# Reviewing a two-helix minibinder against SmbP

The target is the metal-binding protein SmbP from Methylococcales, possibly just one domain of it.

Target sequence: MKLTNIKFTSLWAGIVLSFCSLSAYAAENHMEQALKHAEASAKASDGKSIAEHAETALKHAKVSDEHLDAGIKSLDEAIEHGKQGHSDLAKKAAEEAVTHLKAAK

The site is a helical surface rich in alanine, set with larger hydrophobic residues such as M31, L35, L58 and L68, and bordered by charged ones including E32, K62, D65 and D69. A 67-residue binder lays two helices across it.

Starting design: NILKKMMKNAKKIIKILKATLKKVKKAAKKKKGGGKSSKEIKKAIKILKKAIKIIKKIQKKIKKIAQ

Predicted starting complex, target first:
Amino acid sequence: MKLTNIKFTSLWAGIVLSFCSLSAYAAENHMEQALKHAEASAKASDGKSIAEHAETALKHAKVSDEHLDAGIKSLDEAIEHGKQGHSDLAKKAAEEAVTHLKAAK
Amino acid sequence: NILKKMMKNAKKIIKILKATLKKVKKAAKKKKGGGKSSKEIKKAIKILKKAIKIIKKIQKKIKKIAQ
Repeated sequence: MKLTNIKFTSLWAGIVLSFCSLSAYAAENHMEQALKHAEASAKASDGKSIAEHAETALKHAKVSDEHLDAGIKSLDEAIEHGKQGHSDLAKKAAEEAVTHLKAAK
Repeated sequence: NILKKMMKNAKKIIKILKATLKKVKKAAKKKKGGGKSSKEIKKAIKILKKAIKIIKKIQKKIKKIAQ
């Protein structure tokens, strides 16, 4: 399970770098992007525009949720490593958690 | 500080999406005639409800971490 989570975390980082264009990476703050598009949806006057911005907001909210999950897992790993006296591994896991939380915000 | 910012934005998103959902439901009542506009309004309602659900899920996770 922990090895699987590490692979998913690394795969996610790689996929975001490989799959997303520069503008998609500029939207790394996914919760903030969800807010931006929620605001755009509220200002739209036609059903199509409302739905399009709501869908974009939903996509960013889902990515934020996934990064939050990964960040939580990395925090749990940091705590476990700290309990075992593995300071270097705990620090590494904590740094990975911060990376995910920054993407989620 | 990151989690505080996320919770603040989540509250804003929920408020905005609920207001938008109310507006869209009101517009749907006025336009009972079928057609392309009615279908787009129904799609918007579905997406808005899904978005609210995800943001509420995120709020619960943040509260759990902060405790």

All structures here are computed, and each effect on binding is a judgment drawn from a predicted interface, with nothing measured. A script chooses the changes, always to the binder, and each mutant is built on and compared with the incumbent, the best design so far.

## Along helix 2 and beside the target's M31

The mutant combining N9V, I47V and I55M is expected to make little difference, so the starting design stays. V9 adds the target's M31 to its contact with L35, and V47 trades the target's A51 for L58. M55 loses the target's M31 and only grazes A61. These gains and losses may offset one another.

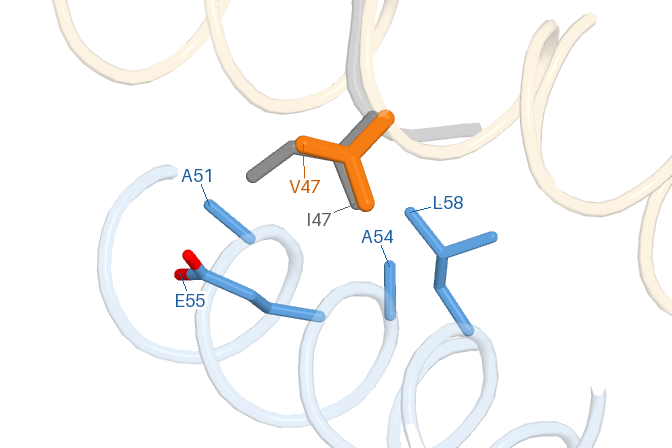
I47V with the target's A51, A54, E55 and L58, showing the old side chain in gray, the new one in orange and target residues in blue. Each close-up shows one of several predicted models, with close polar atoms joined by dashes; the text follows the consensus of the predictions, so the two can differ.

Together, I2W, I55V and K61F are expected to hurt badly and are dropped. W2 loses the target's L101, and V55, like the binder's unchanged I13, loses M31. F61 lies against the target's L68, D69 and I72 but cannot form the lysine's salt bridges to D65 and D69. Leaving those acids unpaired is a plausible cost, though the lost packing could matter too.

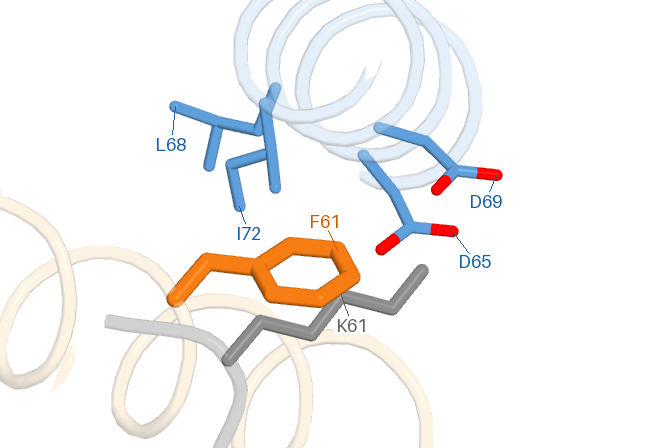
K61F with the target's D65, L68, D69 and I72.

With I2L, I54V and I65L, predicted binding hardly moves, and the incumbent stands. L2 keeps the target's K105 but loses L101, V54 adds L58 to A61 and K62, and L65 still meets I72. Each swaps one aliphatic side chain for another, which may explain the tolerance.

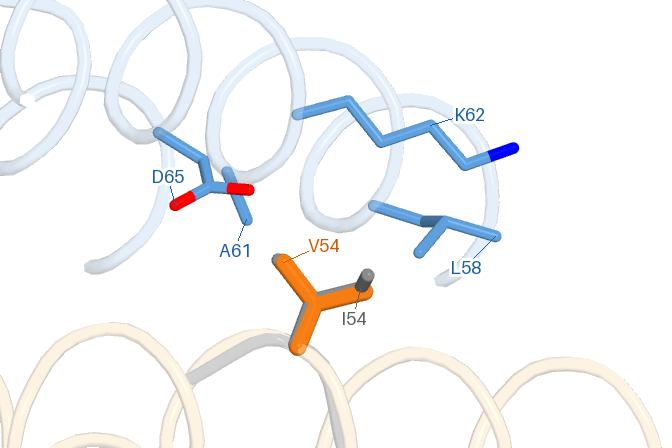
I54V with the target's L58, A61, K62 and D65.

## Around the target's A42 and I50

Pairing T20Y with K50I is expected to hurt severely, and neither is kept. Beforehand, T20 rests on the target's A42 and K50 on its L58. The mutant cannot be placed on the target with confidence, so there are no new contacts to read. Tyrosine may be too bulky here, but the changes cannot be separated.

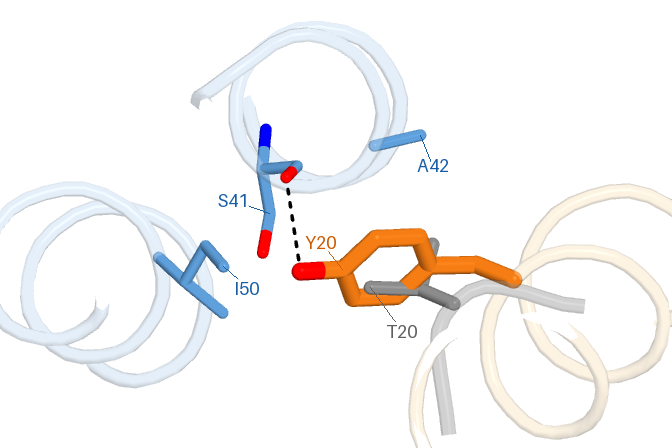
T20Y with the target's S41, A42 and I50.

V24A alone is expected to help, and this mutant becomes the incumbent. Valine leans on the target's I50, whereas alanine makes no lasting contact, so the contacts do not explain the gain. Alanine favors a helix more than β-branched valine does, and it may also relieve crowding.

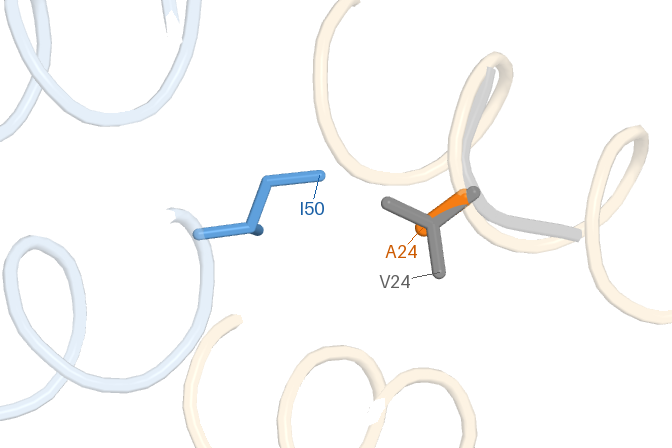
V24A with the target's I50.

K23N with I54V leaves the prediction about level and is not adopted. N23 gives up the lysine's faint touch on the target's A42, while V54 again adds L58 without losing A61 or K62.

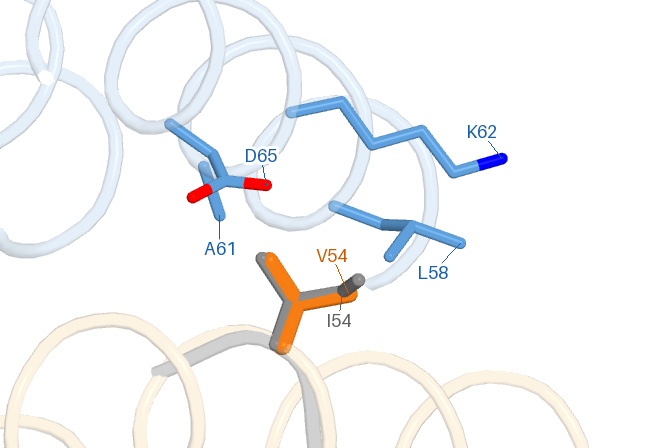
I54V with the target's L58, A61, K62 and D65.

The combination of I16Q and T20V is expected to hurt and is set aside. Q16 keeps the target's A38 and E39, V20 touches S41 as well as A42, and the binder's I47 loses the target's A51. Glutamine may cover an alanine less well than isoleucine does, or the threonine hydroxyl may be missed.

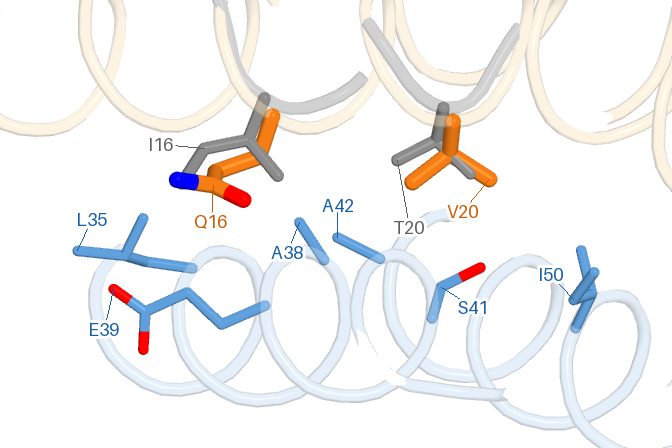
I16Q and T20V with the target's L35, A38, E39, S41, A42 and I50.

## The charged flank and the middle of helix 1

K42I, K50E and I65L are together expected to help, and all three carry forward. Position 42 has no stable target contact before or after, E50 still lies on the target's L58, and L65 on its I72. With contacts unchanged, one possible reason is less repulsion within this lysine-rich binder, or from the target's nearby K62. No single change can take the credit.

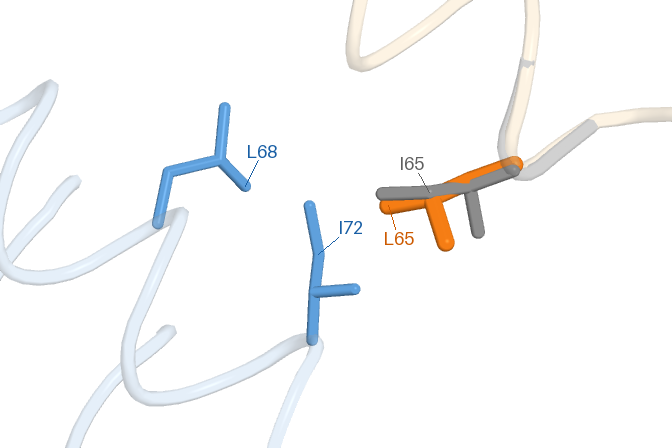
I65L with the target's L68 and I72.

K12P and I16L are expected to hurt greatly, leaving the incumbent in place. P12 still meets the target's L35, L16 keeps A38 and E39, and the binder's T20 even gains S41. The likelier trouble is in the backbone, since proline lacks the amide hydrogen a helix needs and tends to kink it.

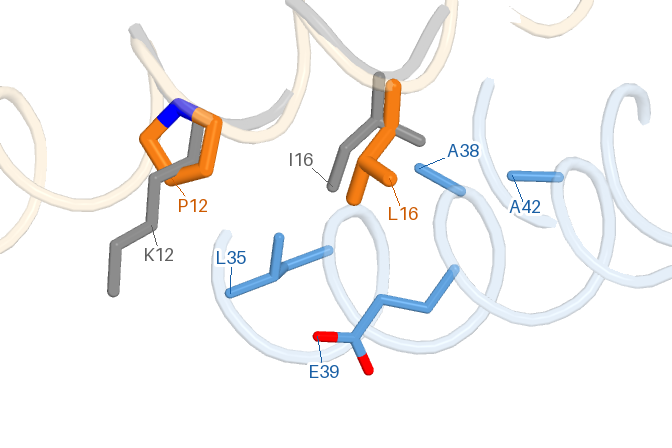
I16L and K12P with the target's L35, A38, E39 and A42.

A28L with K57R is expected to help, making a new incumbent. Position 28 stays clear of the target, and R57 preserves the salt bridge to the target's D65. Arginine may engage that carboxylate better through its broad guanidinium group, although leucine could instead be supporting the binder's fold.

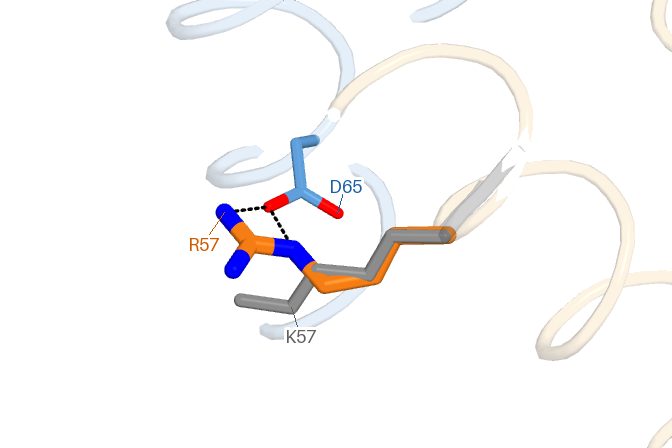
K57R with the target's D65.

## The two ends of helix 2

For E40D with K43T, the expected effect is neutral, and neither is retained. D40 holds the same target residues, G47 and K48, while T43 just brushes the target's A51. The binder's E50 also forms a salt bridge with the target's K62, without any net gain.

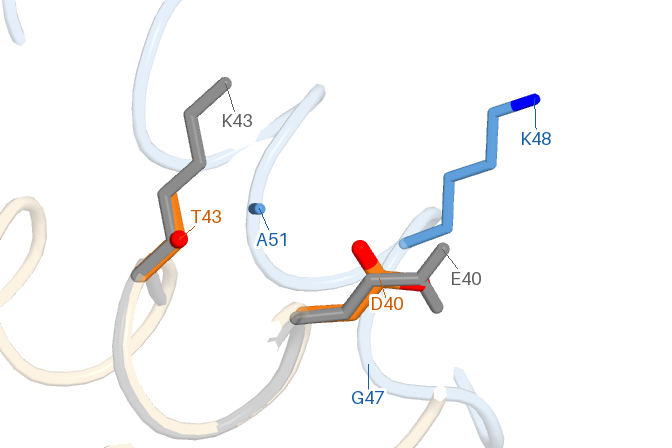
E40D and K43T with the target's G47, K48 and A51.

The mutant carrying M6L, R57S and L65I is expected to hurt and goes no further. L6 adds the target's M31 to A104 and K105, I65 keeps I72, and the binder's E50 again pairs with the target's K62. Serine, however, is short and uncharged, and position 57 loses its salt bridge to the target's D65. That is the most evident candidate for the decline.

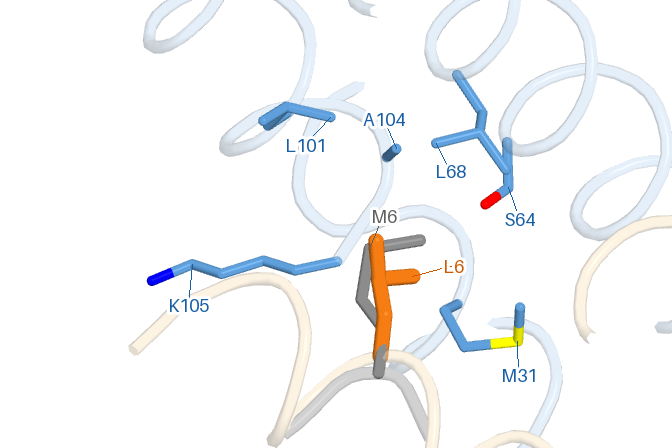
M6L with the target's M31, S64, L68, L101, A104 and K105.

E40Q and A44M are also expected to hurt, so the incumbent holds. Q40 lets go of the target's G47 and K48, and M44 keeps its I50 but loses its A51. The binder's T20 and L48 come away from the target's A42 and A54, though contacts appear farther along. This suggests that methionine props open a close-fitting region, with the lost charge at 40 perhaps contributing.

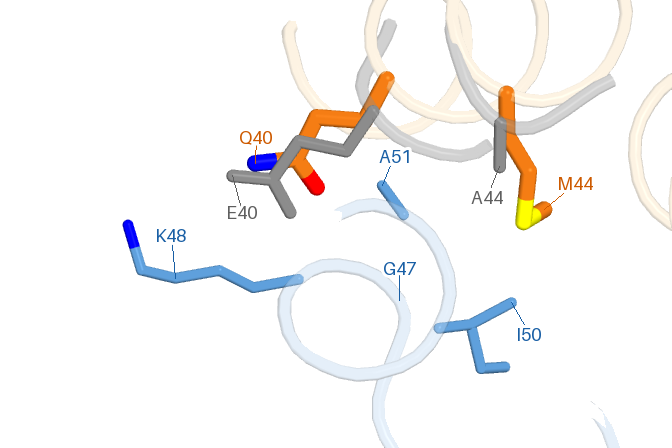
A44M and E40Q with the target's G47, K48, I50 and A51.

Combining E40L, E50D and K61L is expected to hurt sharply, and the mutant is discarded. L40 loses the target's K48, while D50 stays on L58. L61 touches the target's L68 and I72 but forfeits the salt bridges to D65 and D69, and helix 1 contacts shift as well. As with phenylalanine, hydrophobic packing at 61 seems a poor substitute for charge, though neither replacement is tested alone.

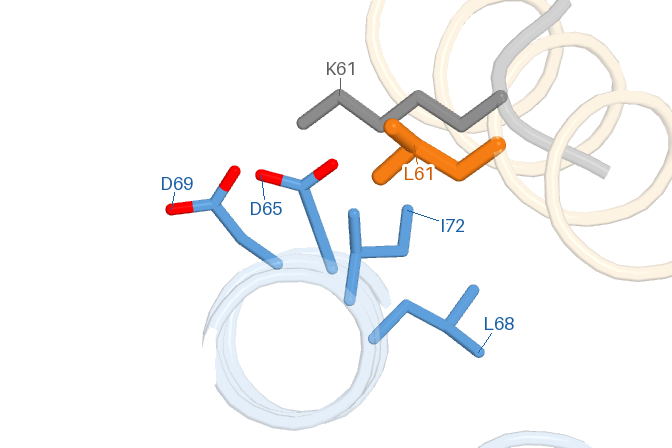
K61L with the target's D65, L68, D69 and I72.

## Near the target's L58, S41 and G47

No real shift is expected from K26R with I54V, and the incumbent remains. Position 26 stays off the target, and V54 once more adds its L58. The binder's E40 gains a hydrogen bond to the target's K48 backbone and I58 reaches the target's L68, showing that extra contacts need not improve the prediction.

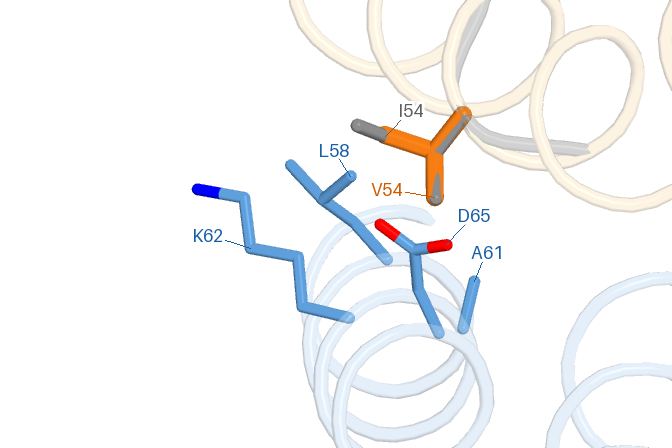
I54V with the target's L58, A61, K62 and D65.

T20Q plus E50L is expected to hurt a great deal and is not kept. Q20 stays on the target's A42 and hydrogen-bonds to the S41 backbone, while L50 stays on L58, so the contacts offer no explanation. The pairing echoes T20Y with K50I: a larger residue at 20 and a hydrophobic one at 50, either of which could be responsible.

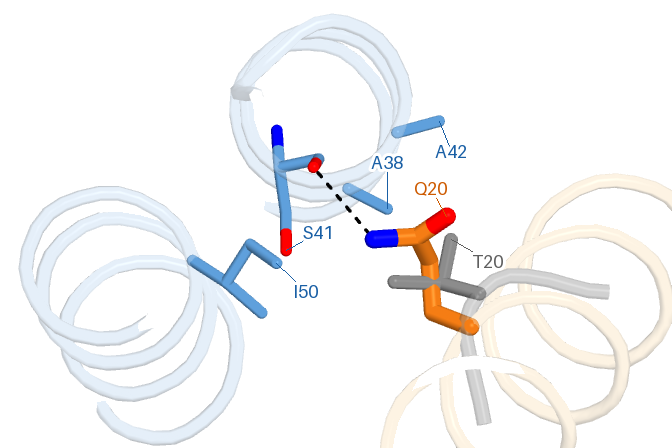
T20Q with the target's A38, S41, A42 and I50.

L3I, K8N and I41L are expected to help, and this mutant takes over. I3 loses a marginal touch on the target's L101, and position 8 remains out of contact. L41 settles onto the target's G47, which isoleucine only skims, and the binder's T20 gains the target's S41. Leucine may fit better over the exposed glycine backbone, but its effect is not isolated.

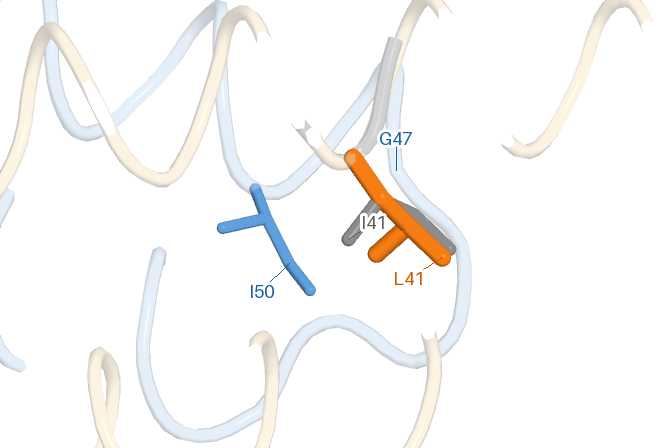
I41L with the target's G47 and I50.

## The whole interface

The best design carries L3I, K8N, V24A, A28L, I41L, K42I, K50E, K57R and I65L. Its interface is confidently modelled, and it is predicted to bind far better than the start.

Final design: NIIKKMMNNAKKIIKILKATLKKAKKALKKKKGGGKSSKELIKAIKILKEAIKIIKRIQKKIKKLAQ

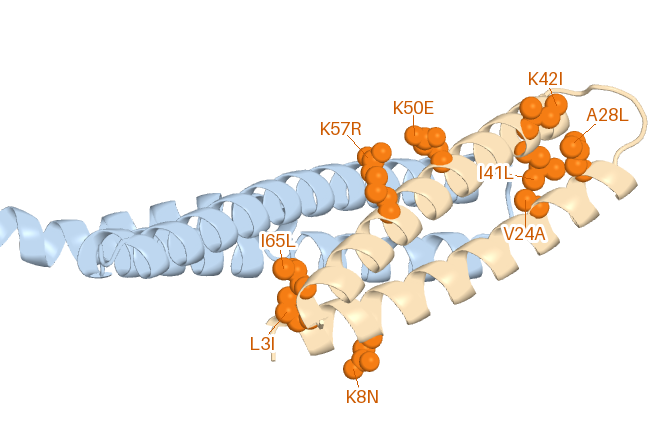
The final complex, with the target in pale blue, the binder in pale orange and side chains that differ from the start as orange spheres.

The predictions favor a hydrophobic face fitted closely to the target's alanines. The binder's I13, I16 and L17 cover the target's M31, A34, L35 and A38, while its I47, L48, A51, I54, I55 and I58 follow the target from A51 to L68. Its I2 and M6 hold the target's C-terminal end, and L65 covers the target's I72. Valine appears tolerated at binder position 54.

Near the target's A42 to A51, they favor modest side chains at binder positions 20, 24 and 44, namely threonine and alanines, with leucine at 41 and an acid at 40. Facing the target's D65 and D69, they favor positive charge at binder positions 57 and 61, and the best design has glutamate at 50, near the target's K62.

They weigh against proline within helix 1, uncharged residues at binder positions 57 and 61, replacing T20, bulk at 44 and hydrophobic residues at 50. These cautions all come from combined changes, and only V24A is tested on its own.